Interviewer: The target is a DUF1579 family protein from an unclassified Piscinibacter: MANASAPHPGPAHRRLDVFVGGWQMTGRQFETSFGPAAPVQARERYDWLPGGFFLVHRFDGKLGEQDMACIEVIGPDGAGGYFQHAFYNDGLAMHWRAQERDGRWTIEGDWPAQPQPVRVRCTVRFAAGNRSRHAVWERSSDGRDWQTFWDVTATRQDPRE

The starting binder is a nanobody, numbered sequentially along its chain: QVQLVESGGGLVQAGGSLRLSCAASGNILNLYTMGWYRQTPGSQRELVATIDLDRNSDAGNTNYVDSVKGRFTISGDNAKNTVYLQMSSLKPEDTAVYYCNLRMISKFFGIEFNYWGQGTQVTVSS

In silico complex, binder last:
Amino acid sequence: MANASAPHPGPAHRRLDVFVGGWQMTGRQFETSFGPAAPVQARERYDWLPGGFFLVHRFDGKLGEQDMACIEVIGPDGAGGYFQHAFYNDGLAMHWRAQERDGRWTIEGDWPAQPQPVRVRCTVRFAAGNRSRHAVWERSSDGRDWQTFWDVTATRQDPRE
Amino acid sequence: QVQLVESGGGLVQAGGSLRLSCAASGNILNLYTMGWYRQTPGSQRELVATIDLDRNSDAGNTNYVDSVKGRFTISGDNAKNTVYLQMSSLKPEDTAVYYCNLRMISKFFGIEFNYWGQGTQVTVSS
């Protein structure tokens, strides 16, 4: 039996197409109370899980001399936004929430921390033609004053260039 | 995301021994520090002992407050995410609520995670 109404990915899934493919990322991590400023370099790949309902993101990079790796699964959350479940090579597992509006993406998450929870957000903006994207990661302890800790640009890996 | 469950508290005579246990569960990073703090009414929590833990190697550095050195031993079981505080030669001044603590840092996001247990009472009678 076909699923009701021939289940297939809809417009919300297709909005994620902008990410699909390979990317080279460069940028900076800013100094924090837990580490010095460092360059960021990474390769990324986004591929649809067969069926087209979930986007799988792989990130492999370096934060200065430290290896950083992440895998995450992204999909519509049923409430007009997107979930992102991310897993990092230091053992961290994260639930991010994402929203898209007029081509801009905002990704948010927060953690219990002392003395107050820490909030994190990322704002992603694509350049014309969608061959590069700029991502700024910020943190806040009060939700009002935000400090940048990553400022990165990802450019498509194009085998014909 | 992390839960800590302490056990092993109770009433004991001065000179006696107790063993506290703290099991951690949830989303724990590869490198973390666990430990024990204690508190009496009207005072701030005091560090008792800590142990640095690495899921991929032997237990790391330990640290003790001077008043318990030679009497208390902290140890860990990385496979179970559990730490123990063996308390010997107990004194009335060791009477307190003992709290398990877990700290870890995500260097990727610059975030310190800090978790506390509910506490377990240790009472040392003279």

Where do they meet?

Designer: Mostly on target strands rich in aromatic side chains. In the binder's CDR3, F108, F109, I111 and F113 cover a surface that includes target Y88, L92, W96 and W111, while CDR1 lies along target N89 to A93. All structures and binding effects here come from computation, not measurement.

Interviewer: Call the best design so far the parent. True or false: F109V, E112D and Y115R together make it a weaker binder.

Designer: True, it is predicted to become far weaker. In the parent, F109 rests against target Y88, L92, W96 and F149, E112 against target F34, and Y115 against target P112. The mutant has no reliable pose, so the damage can't be traced to one replacement.

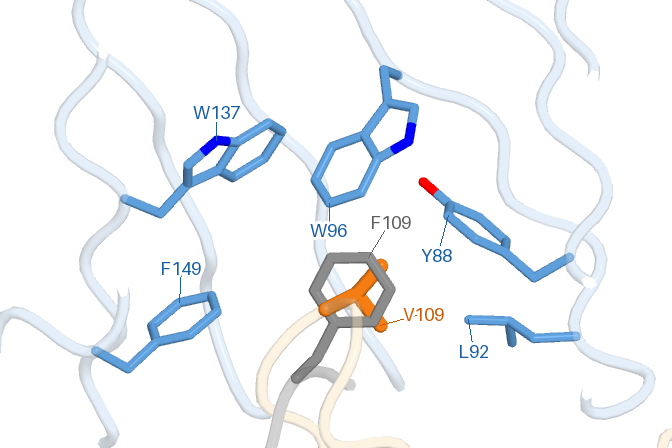
F109V is shown near target Y88, W96 and F149, with the old side chain gray, the new one orange and target residues blue. Only one of the repeated predictions is pictured each time, with dashes for its possible hydrogen bonds; the text goes by what most predictions agree on, which may be fewer bonds.

Interviewer: What is K107F with F113L likely to do to binding?

Designer: Likely diminish it. Binder residue 107 only grazes the target either way. L113 keeps target W111 but loses L92, and binder N30 loses its backbone hydrogen bond with target D90. Leucine may be too small to span the surface the ring covers.

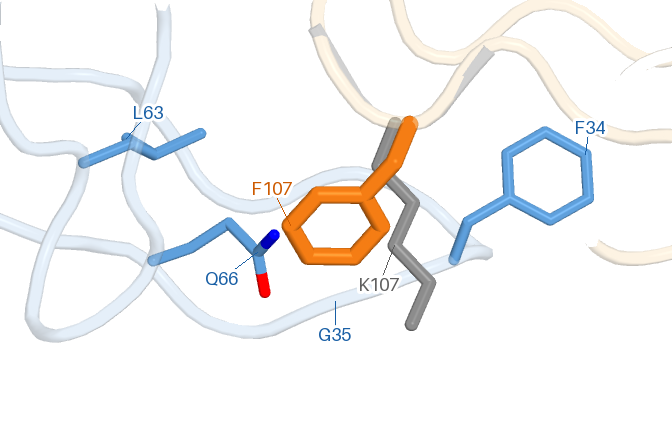
K107F is shown with target F34, L63 and Q66.

Interviewer: Would the mutant with I105L and F109V be a stronger or a weaker candidate?

Designer: Weaker, the prediction suggests. L105 still meets target F34, and V109 keeps target Y88, L92 and W96 but no longer reaches F149. Binder S106 and I111 gain contacts while Y115 loses its own, so the gains apparently don't compensate.

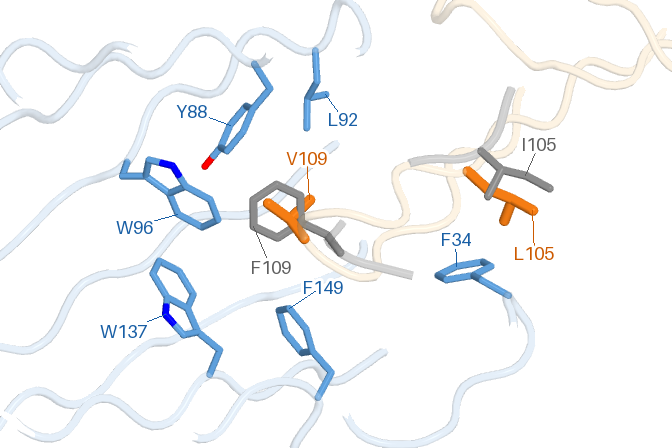
F109V and I105L are shown with target F34, Y88, W96 and F149.

Interviewer: True or false: F108K with N114T weakens binding.

Designer: True, as modelled. K108 keeps target M68, Y88 and the backbone hydrogen bond to W150, but trades packing against Q66 and D90 for W150. Binder T114 and W116 add backbone bonds to target Q114. Placing a charge among largely nonpolar neighbours may cost more than those bonds return.

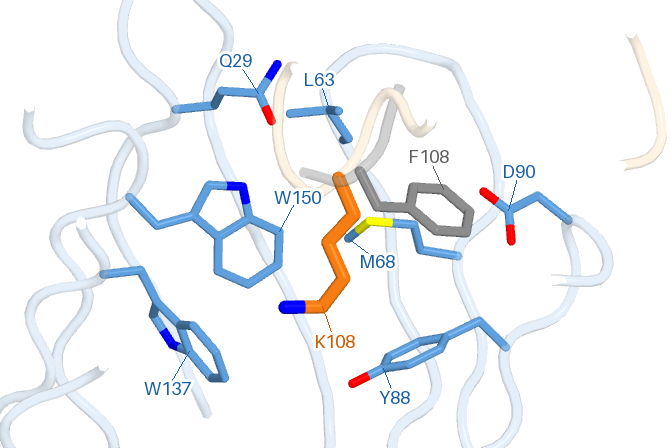
F108K is shown with target M68, Y88 and W150.

Interviewer: What should I expect from I105G with F113L?

Designer: A large predicted loss of binding. The parent's I105 leans on target F34, and its F113 on target L92 and W111. The mutant can't be placed reliably, but both replacements remove nonpolar bulk, and glycine may also loosen the loop.

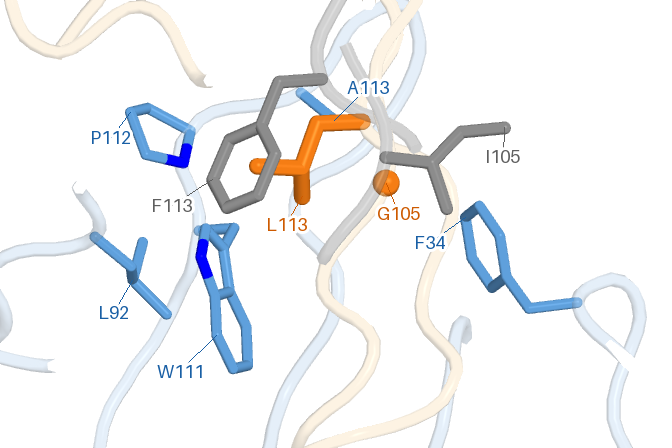
F113L and I105G are shown with target F34, L92 and W111.

Interviewer: Would N30Y, F108M and F113Y give a stronger or a weaker candidate?

Designer: Weaker, by the computation. Y30 loses asparagine's hydrogen bond to the backbone of target N89. M108, like the lysine, exchanges target Q66 and D90 for packing against W150. Y113 hydrogen-bonds to target W111 and reaches P112, but leaves L92. Any of these could contribute.

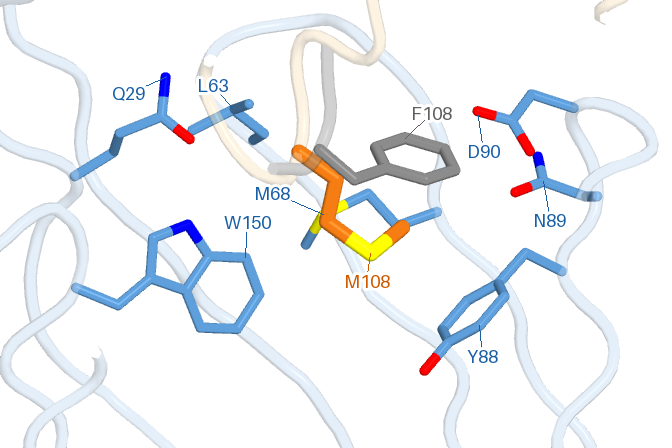
F108M is shown with target M68, Y88 and W150.

Interviewer: True or false: combining N30F, F109W and G110A makes a weaker binder.

Designer: False; predicted binding barely shifts, and the parent stays. W109 gives up target L92 but adds M94 and W137, suggesting room for a larger ring. A110 keeps the backbone bond to target R139 and adds T32 and F34. F30 loses the bond to target N89, so gains and losses may cancel.

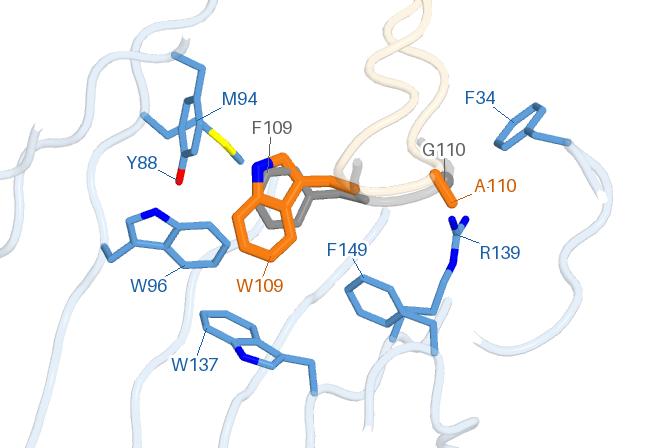
F109W and G110A are shown with target F34, M94, W137 and R139.

Interviewer: What is L29F with F108P likely to do?

Designer: Likely diminish binding sharply. The parent's L29 lies against target D90, G91 and L92, and its F108 backbone bonds to target W150. No dependable pose emerges for the mutant. Proline could distort CDR3, or the new ring could crowd CDR1.

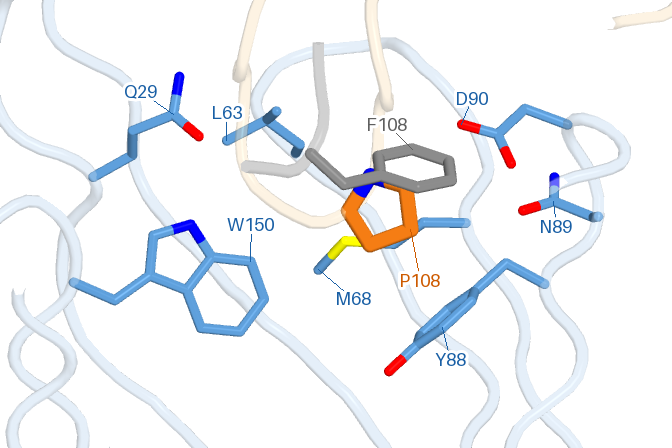
F108P is shown with target M68, Y88 and W150.

Interviewer: Stronger or weaker with L29V, S106Y and G110A?

Designer: Much weaker, in the prediction, with no trustworthy pose. The parent's S106 just brushes target D90 and L92, and tyrosine may not fit there. G110A appears tolerable in an earlier combination, which casts suspicion on the other replacements without settling it.

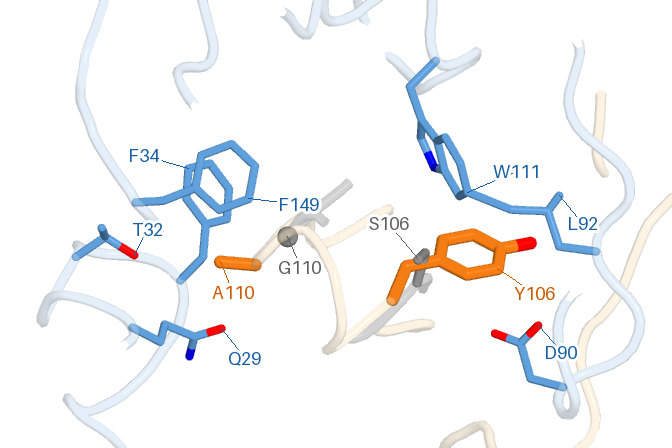
G110A and S106Y are shown with target F34, D90 and L92.

Interviewer: True or false: L29A, M104Q and I111L weaken binding.

Designer: False, it is predicted to strengthen, and this mutant becomes the parent. A29 retains only target L92, which Q104 now skims. L111 keeps target V118 and swaps W111 for R139. Binder S106 picks up target W111, while F108 shifts from target Q66 and D90 to F59 and A69. CDR3 may sit better overall, though no single replacement can take the credit.

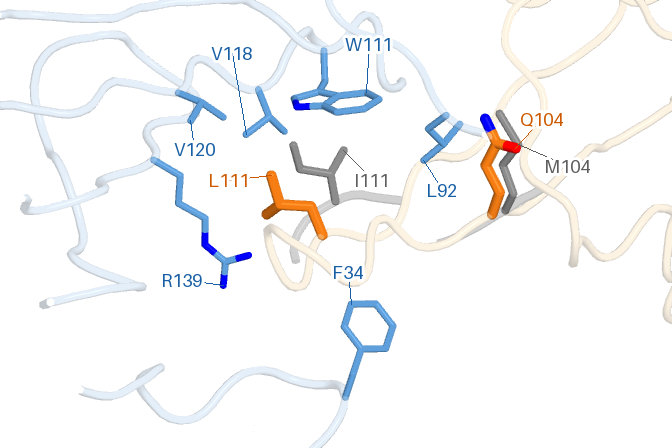
I111L and M104Q are shown with target L92, W111, V118 and R139.

Interviewer: On that parent, what is S106K with F108Q likely to do?

Designer: Likely enhance binding, so both are carried forward. Where serine touches target W111, K106 lies along target Y88, L92 and M94 and forms a salt bridge with D90. Lysine plausibly suits this spot because its carbon chain covers nonpolar surface while its tip reaches the acid. Q108 keeps only target M68 and W150, losing the backbone bond, so it may be tolerated rather than helpful.

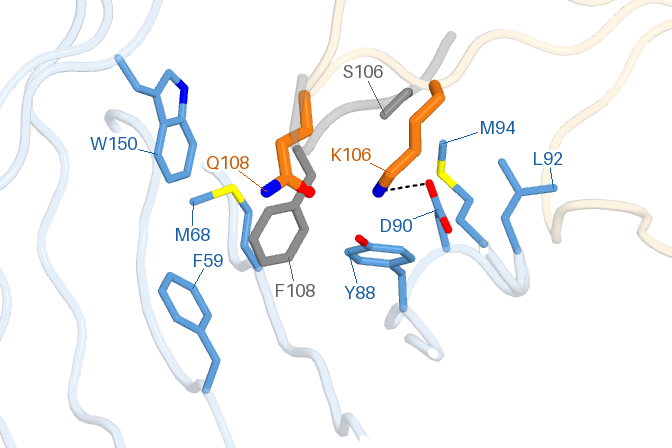
F108Q and S106K are shown with target M68, Y88, D90 and W150.

Interviewer: Would adding I28F, N30G and L111F make a stronger or a weaker candidate?

Designer: Far weaker, it is predicted. In this parent, I28 hardly meets the target, N30 holds target D90, and L111 nestles against target W111, A113 and V118. The mutant's placement is uncertain, so crowding by the rings or slack from glycine remains a guess.

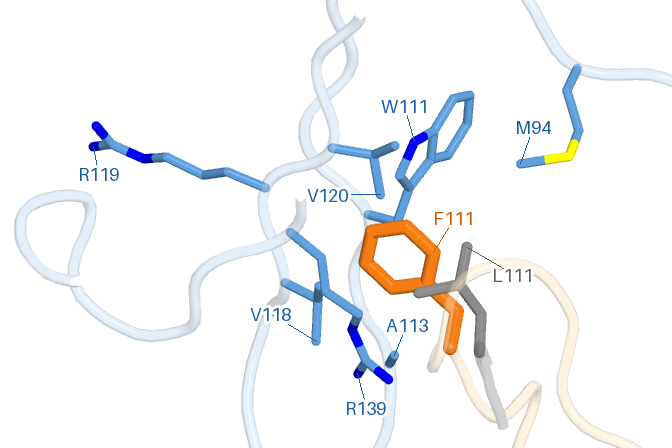
L111F, laid onto the parent's pose, is shown with target W111, A113 and V118.

Interviewer: True or false: N30R, K106Y and Q108M make a weaker binder.

Designer: True, expected binding falls steeply, and no convincing pose remains. Tyrosine can't reproduce K106's salt bridge with target D90, and this is another poor result with a ring at 106. Still, the binder residues facing target D90 from CDR1 and target M68 from CDR3 change too.

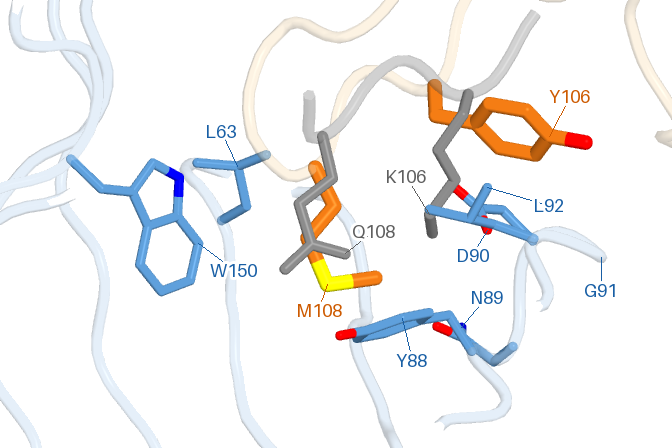
Q108M and K106Y are shown with target Y88, D90, L92 and W150.

Interviewer: What are N30M, F109Y and L111K likely to do?

Designer: Likely diminish binding greatly. The parent's F109 sits among target Y88, M94, W96, W137 and F149, and its L111 also has nonpolar neighbours. Burying a hydroxyl or a charge there could be costly, but there is no reliable mutant pose to confirm it.

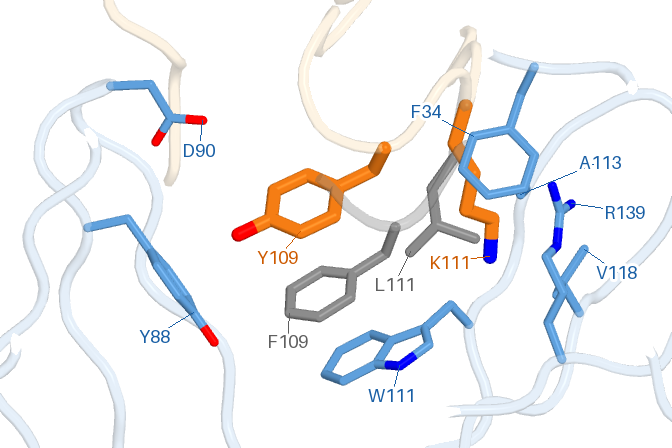
F109Y and L111K, laid onto the parent's pose, are shown with target Y88, W111 and V118.

Interviewer: Would F109I, G110Q and F113Y be stronger or weaker?

Designer: Much weaker, as computed. Of phenylalanine's target partners, I109 retains only F149. Q110 replaces the backbone bond to target R139 with hydrogen bonds to target Q29 and T32, and Y113 bonds to target W111 but loses P112. The new polar contacts seem a poor exchange for the lost aromatic packing.

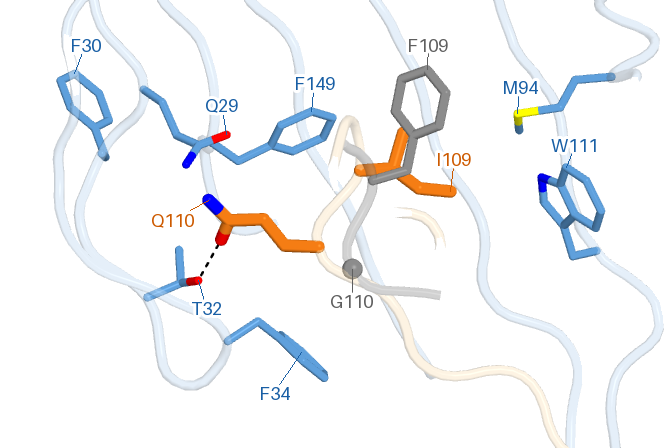
F109I and G110Q are shown with target Q29, T32, F34 and F149.

Interviewer: Which design comes out best?

Designer: The one carrying L29A, M104Q, S106K, F108Q and I111L, predicted to bind far better than the start, with a confidently modelled interface: QVQLVESGGGLVQAGGSLRLSCAASGNIANLYTMGWYRQTPGSQRELVATIDLDRNSDAGNTNYVDSVKGRFTISGDNAKNTVYLQMSSLKPEDTAVYYCNLRQIKKQFGLEFNYWGQGTQVTVSS

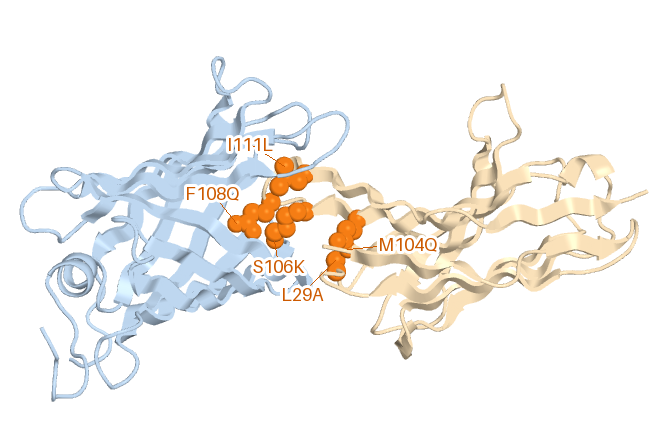
The final complex shows the target in pale blue and the binder in pale orange, with side chains that differ from the start as orange spheres.

Interviewer: So what does this target want from a binder?

Designer: The predictions favor a CDR3 that covers its aromatic surface, although the replacements come in groups, so each preference is an inference. Binder position 109 suits phenylalanine, or perhaps tryptophan, against target Y88, W96 and F149. Lysine at 106 combines packing with a salt bridge to target D90, and glutamine works at 108 alongside it. Leucine at 111 and phenylalanine at 113 flank target W111. Hydrogen bonds involving the backbone tie binder N27, N30 and G110 to target A93, D90 and R139 respectively, and alanine suffices at binder position 29.

The predictions disfavor combinations with valine, isoleucine or tyrosine at 109, tyrosine at 106, lysine or phenylalanine at 111, or leucine or tyrosine at 113. The same goes for glycine at 105 and proline, lysine or methionine at 108. Extra hydrogen bonds don't appear to make up for lost packing at the aromatic core.